# Minibinder substitutions against a SnoaL-like domain

The site on this SnoaL-like domain-containing protein from Actinomycetes posed a problem of mixed chemistry. Aromatic and aliphatic side chains lay close to charged groups and exposed backbone, so a helical minibinder had to cover nonpolar surface without stranding polar atoms away from water. All structures and binding outcomes here came from computation, and none from measurement.

Target sequence: MHPFRQAVEHRDHAAIEAMLAEDVVFTSPVAFRPYPGKAITAAILRGVVRVFTDFRYVREIESADGRDHALVFTAKVGDKEINGCDFLHFDEEGRIDDFMVMVRPFSAAQALSAAMGAQFERIAAEALAASGDTGTGAAAGDGEAAAVETGDGGEGRR

Starting binder sequence: MRLEAALRRAQRREARNGREAPRFTALIQLYEGQLEGQGVDLDRLTDGEIDAYAREAAAVYRRLMA

The two are predicted to dock like this:
């Protein structure tokens, strides 16, 4: 079982974030534009983990070189059953640099979109706190985002 | 006028007034994604709709920076 699957099923946000590349690109099942960067991706995933109940990965498909994984899941959003797939690409350092999610059926995707909308300000606050440490799309750590883009270490955790 | 440009202008205005860190990109990206998830076609908005969304986003920004 892939470590990412274990981290998600245990709701271990620290482990999930540790597996993301700094330049990860997240493509949600309900918005066209991808989200670039670890900070925004981690905030979205925290929101998703809060929205899904009864979440389970039920199938895993791996490419021959081990760099691409498709993790099929089932969950609920409110009273609606949702099925989806997390498509993960791992870079040469073993971190996720592309994370795409597809879901079905349409009515469950609508429920997911609404539930994520209800989380919007919390997700935004989490993403802004992390982005303020080092700038947009940069390292999650405080990489000396001096004067321009940073809070400082303590302020980046709102 | 494009929504993204309007959102950036509104948030820059809010940041200067409050002297908050300029963290606009993440909020813009999340807000646009939320609208798309609601089925909004970001390429077919009227000027009035763009203004309304920009005001809403500015209000969210103020609440987050309070």
């Amino acid at each position: 079982m892939h470590p990412f699957r274990q981290a998600v099923e245990h709701r271990d946000h620290a482990a999930i974030e540790a597996m993301l590349a700094e330049d990860v690109v997240f493509t949600s099942p309900v918005a066209f534009r991808p989200y670039p960067g670890k900070a925004i991706t981690a905030a979205i995933l925290r929101g998703v983990v809060r929205v899904f109940t009864d979440f389970r990965y039920v199938r895993e498909i791996e490419s021959a070189d081990g760099r691409d994984h498709a993790l099929v899941f089932t969950a609920k959003v409110g009273d609606k059953e949702i099925n989806g797939c997390d498509f993960l690409h791992f870079d040469e350092e073993g971190r996720i640099d592309d994370f795409m999610v597809m879901v079905r059926p349409f009515s469950a995707a609508q429920a997911l979109s609404a539930a994520m909308g209800a989380q919007f300000e919390r997700i935004a606050a989490e993403a802004l706190a992390a982005s303020g440490d080092t700038g947009t799309g940069a390292a999650a750590g405080d990489g000396e985002a001096a004067a321009v883009e940073t809070g400082d270490g303590g302020e980046g955790r709102r | 006028m494009r929504l993204e440009a309007a959102l950036r202008r509104a948030q820059r205005r809010e940041a200067r007034n409050g002297r908050e860190a300029p963290r606009f990109t993440a909020l813009i990206q999340l807000y646009e994604g939320q609208l798309e998830g609601q089925g909004v076609d970001l390429d077919r908005l009227t000027d009035g709709e763009i203004d309304a969304y920009a005001r809403e986003a500015a209000a969210v920004y103020r609440r987050l920076m309070a």

Each mutant carried one substitution in the binder and was compared with the parent, meaning the best design up to that point.

## Helix 2, the following loop and helix 3

Q34H replaced a glutamine in binder helix 2 that rested against the target's F120. Carrying Q34H, the binder was predicted to attach more firmly. The histidine kept F120 and also reached target G117, probably because a flat ring fitted the space that glycine leaves beside the phenylalanine. The binder also shifted, bringing its A26 onto target I40, so the gain may not have been purely local. This mutant became the parent.

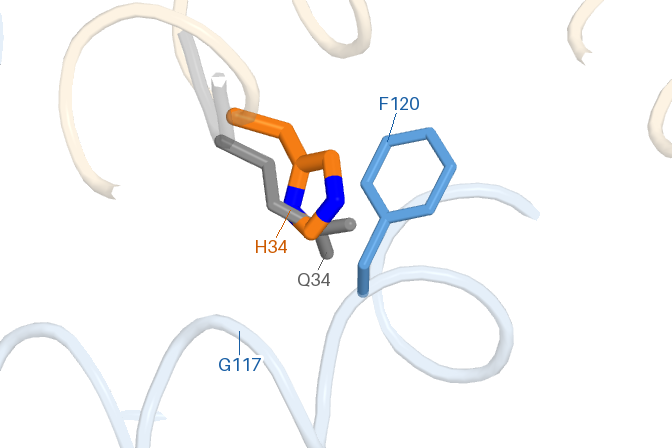
Q34H beside target G117 and F120, with the old side chain in gray, the new one in orange and target residues in blue. In every panel, a dashed line is a polar contact in that particular model; the text follows the consensus of the predictions, so the two can differ.

R23F changed an arginine early in helix 2 that lay against target L128. Compared with the parent, it was predicted to reduce affinity sharply. The phenylalanine still touched L128, but the binder moved, and its Q29 lost contact with target I40. A rigid, uncharged ring may have suited the polar end of the target helix poorly.

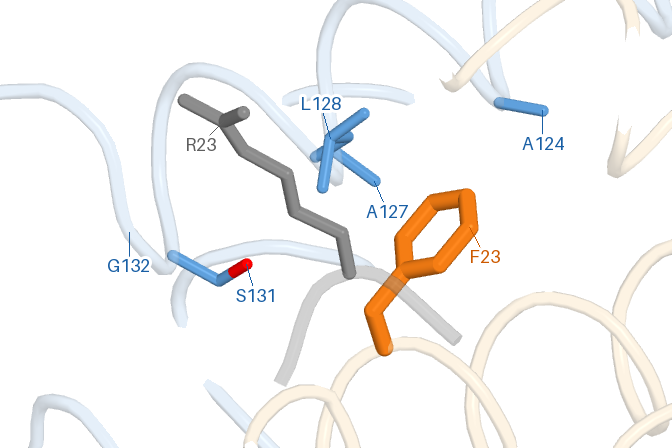
R23F with target A124, A127, L128, S131 and G132.

L42Y altered a binder loop residue that touched target R33. Predicted binding was about equivalent to the parent's, and the substitution was not kept. The tyrosine found no lasting contact, while R33 exchanged its interactions with binder E36 for a salt bridge to binder E4. These changes may have roughly cancelled.

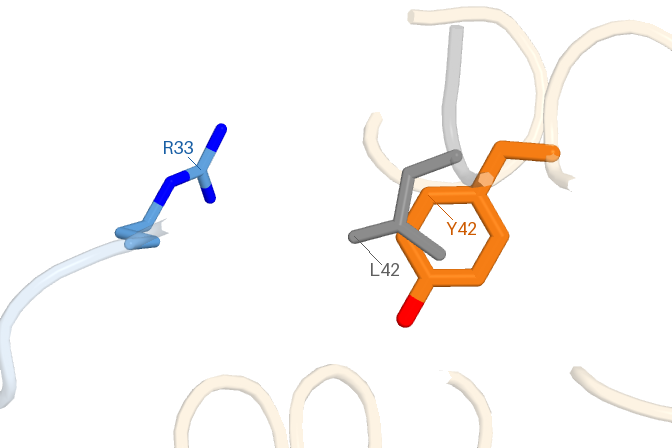
L42Y with target R33.

L64Y, in helix 3, replaced a leucine seated on target A124, A125 and L128. The mutant was expected to bind more weakly than the parent. The tyrosine kept A125 and L128 and hydrogen-bonded to the backbone of target E121, but it left A124, and binder V60 came away from E121. The compact leucine probably fitted this shallow, alanine-lined surface better.

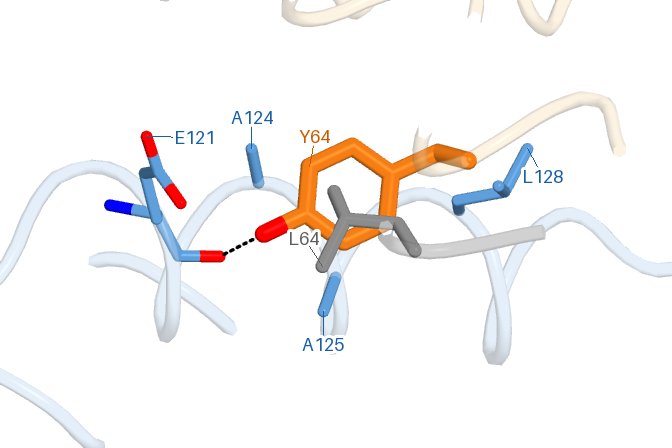
L64Y with target E121, A124, A125 and L128.

## The middle and end of helix 2

L30K put a lysine in place of the leucine that contacted target Y35, I40, I44 and A124. With this substitution, the binder was predicted to attach far less firmly. No reliable bound arrangement emerged, so new contacts could not be assigned. The likely cause was the cost of burying a charge among nonpolar side chains.

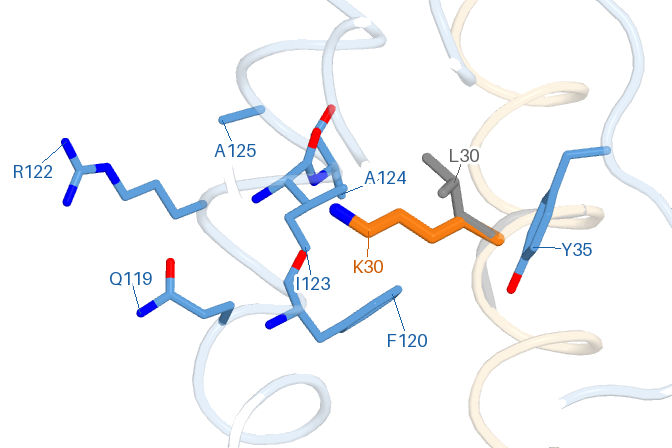
L30K laid onto the parent's pose, near target Y35, F120, I123 and A124.

Y31E exchanged a tyrosine that leaned on target F120 for a glutamate. It was predicted to reduce affinity greatly relative to the parent. The glutamate still reached F120, but the binder shifted and its Q38 lost a hydrogen bond to the backbone of target S113. A carboxylate was presumably a poor partner for the phenyl ring, even though the two touched.

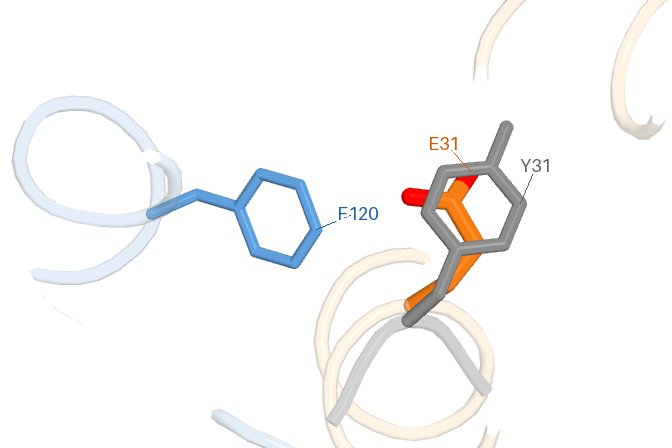
Y31E with target F120.

Y31A cut the same tyrosine on F120 back to a methyl group. Against the parent, computed binding was weaker. The alanine only grazed F120, and binder L30 moved onto target F120 and I123 while leaving Y35. Together, the two mutants at position 31 suggested that removing the ring was costly and that putting a charge in its place cost more.

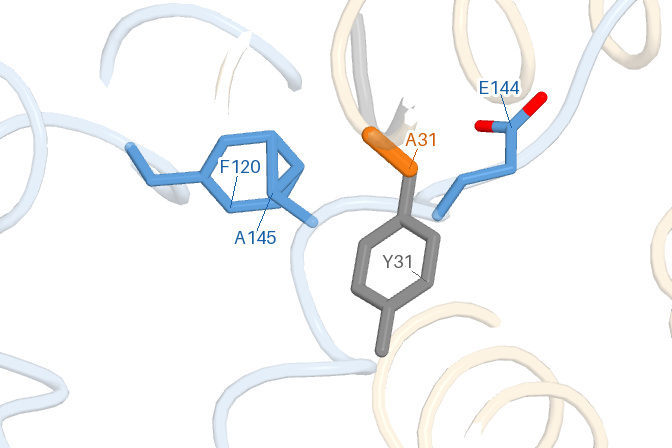
Y31A with target F120, E144 and A145, the parent overlaid on the mutant's pose.

L30R introduced arginine at the leucine nestled among target Y35, I40, I44 and A124. This mutant was expected to bind much more weakly than the parent. As with lysine, the binder could not be placed with confidence. The aliphatic stem of a basic residue apparently could not stand in for leucine when a charged tip came with it.

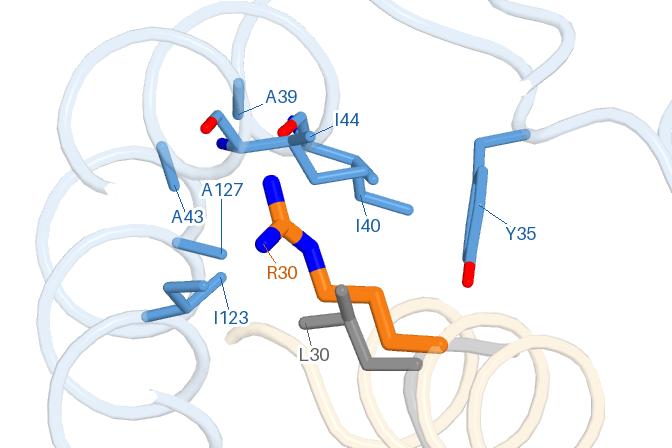
L30R laid onto the parent's pose, near target Y35, I40, I44 and I123.

G37Y added a large side chain near the end of helix 2, where the glycine backbone hydrogen-bonded to target S113. Carrying G37Y, the binder was predicted to hold the target less firmly. The tyrosine met target V30, A31 and M116, but the S113 bond disappeared and binder E36 separated from target R33. The added bulk probably prevented the close backbone approach that glycine allowed.

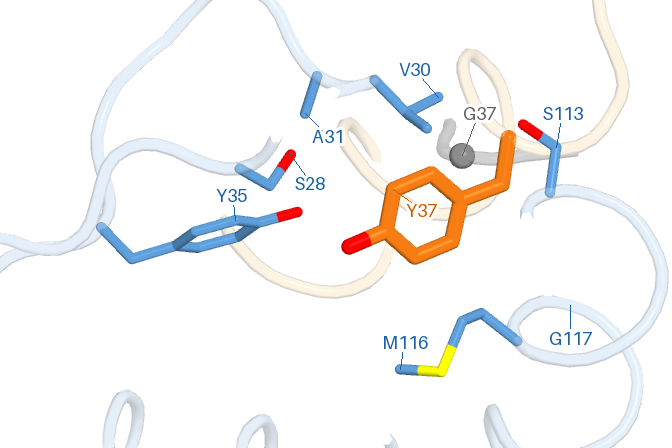
G37Y with target V30, A31, S113 and M116.

H34E replaced the histidine lying over target G117 and F120. Relative to the parent, it was predicted to lower affinity. The glutamate retained only F120, and in the shifted complex binder L30 lost target Y35 and binder Q38 lost its bond to target S113. Neither glutamine nor glutamate reached G117, which supported the idea that histidine's ring filled this spot better.

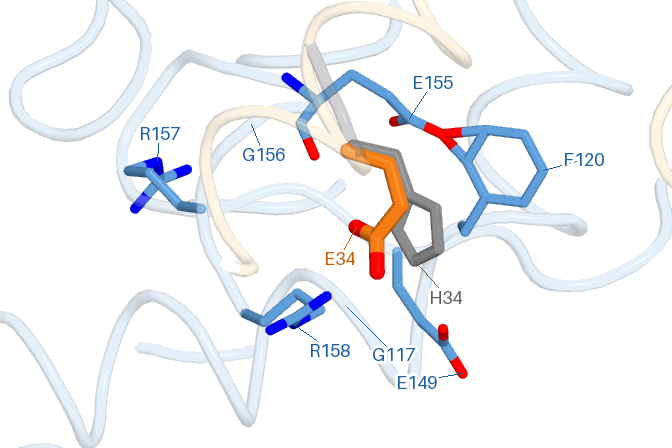
H34E with target residues including G117 and F120, the parent overlaid on the mutant's pose.

## The start of helix 2

R23M swapped the arginine on target L128 for a flexible, uncharged methionine. Modelled binding was weaker than the parent's. The methionine contacted target I40 and S131 instead, and the binder resettled, with its L27 gaining target A124 and L128 and its Q29 losing target P36 and I40. As with phenylalanine, nonpolar contact seemed unable to make up for the missing charged group.

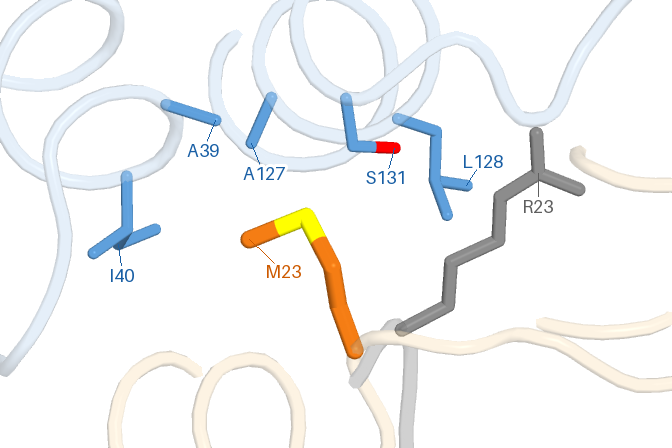
R23M with target I40, L128 and S131, the parent overlaid on the mutant's pose.

R23K replaced that same arginine on L128 with lysine. The mutant was expected to bind more tightly than the parent. The lysine lay against target L128 and S131 and hydrogen-bonded to the backbone of both. Carbonyls near the C-terminal end of a helix often lack partners, and the compact ammonium group probably reached them more easily than arginine's broad guanidinium. This mutant, which also carried Q34H, became the parent.

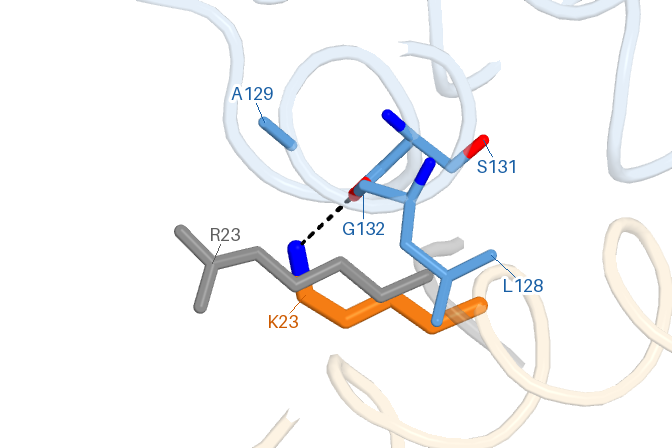
R23K with target L128, A129, S131 and G132.

K23Q put a neutral amide in place of the lysine bonded to target L128 and S131. With glutamine there, the binder was predicted to attach less firmly. It still touched L128 and formed a hydrogen bond to target D133, but the backbone bonds were gone, and binder Y61 came off L128. Polarity alone therefore appeared to be worth less here than a well-placed positive charge.

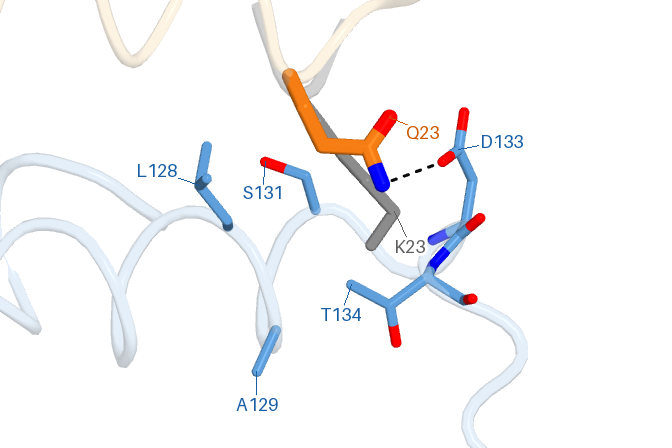
K23Q with target L128, S131 and D133.

P22R changed a proline that only brushed target S131 and G132. Compared with the parent, it was predicted to enhance affinity. The arginine extended to A138 and D142 in a target loop and formed a salt bridge with D142. Binder R19 also gained contact with G132, although K23 no longer rested on S131. The new charge pair was the likeliest explanation, though removing proline may also have helped the helix settle. P22R joined Q34H and R23K in the parent.

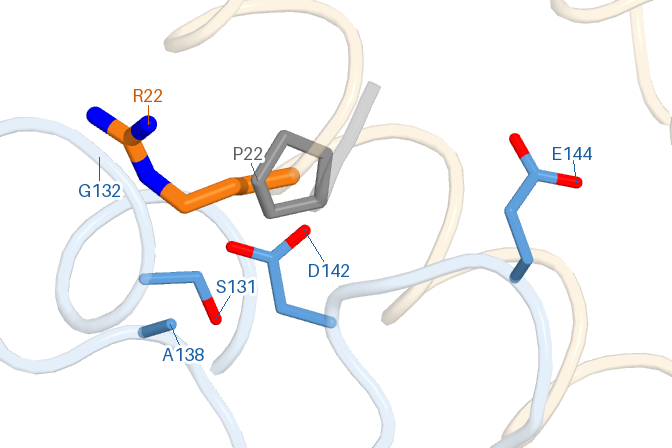
P22R with target S131, G132, A138, D142 and E144.

## The side facing the target's R33 loop

E32V replaced a helix 2 glutamate that formed a salt bridge with target R33. Predicted binding was roughly level with the parent's, so the parent stood. The valine made little contact with R33, while binder M1 gained contact with it and binder E36 with target F32. The lost bridge may have been dispensable because other acidic binder residues lay near R33.

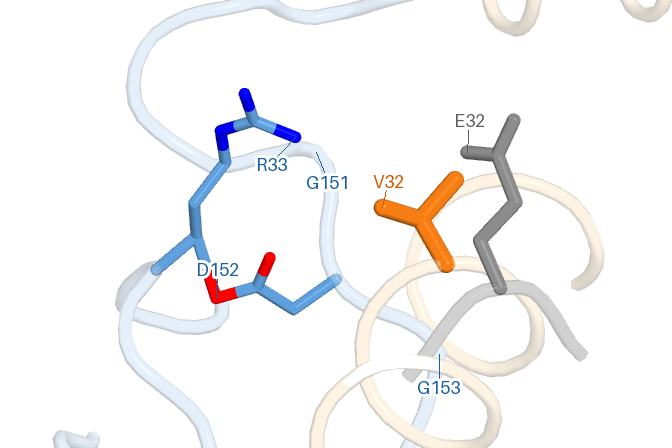
E32V with target R33, G151, D152 and G153.

Q29G removed a helix 2 side chain that lay on target P36 and I40. The mutant was expected to bind about as tightly as the parent and was not carried forward. The binder shifted, and the glycine only skimmed target Y35. The contacts did not explain why the loss was tolerated.

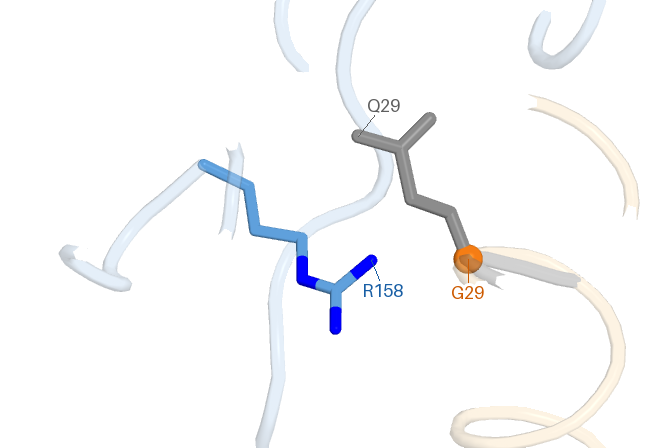
Q29G with target R158, the parent overlaid on the mutant's pose.

## The interface as a whole

The best design combined P22R, R23K and Q34H. Its interface was modelled with confidence, and its predicted binding was far stronger than that of the starting binder.

Final binder sequence: MRLEAALRRAQRREARNGREARKFTALIQLYEGHLEGQGVDLDRLTDGEIDAYAREAAAVYRRLMA

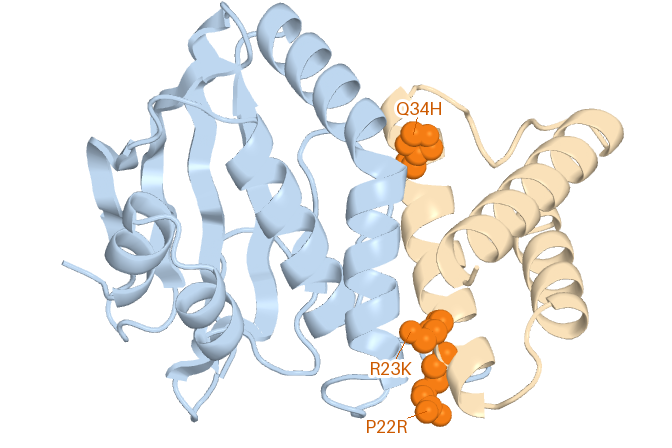
The final complex, with the target in pale blue, the binder in pale orange and the side chains changed by P22R, R23K and Q34H as orange spheres.

The predictions favored an uncharged, closely fitted center. That meant leucine at binder position 30 against target Y35, I40, I44 and A124, tyrosine at 31 on target F120, and histidine at 34 across target G117 and F120. Leucine at 64 suited the surface around target A125 and L128, and glycine at 37 kept the binder backbone near target S113. At the edge, they favored specific positive side chains: lysine at 23 for the backbone near the end of the target helix, and arginine at 22 for target D142.

Binder positions 29, 32 and 42 each tolerated the one substitution tried. The predictions argued against basic residues at 30, glutamate at 31 or 34, loss of the ring at 31, a bulky tyrosine at 37 or 64, and uncharged side chains at 23, above all phenylalanine.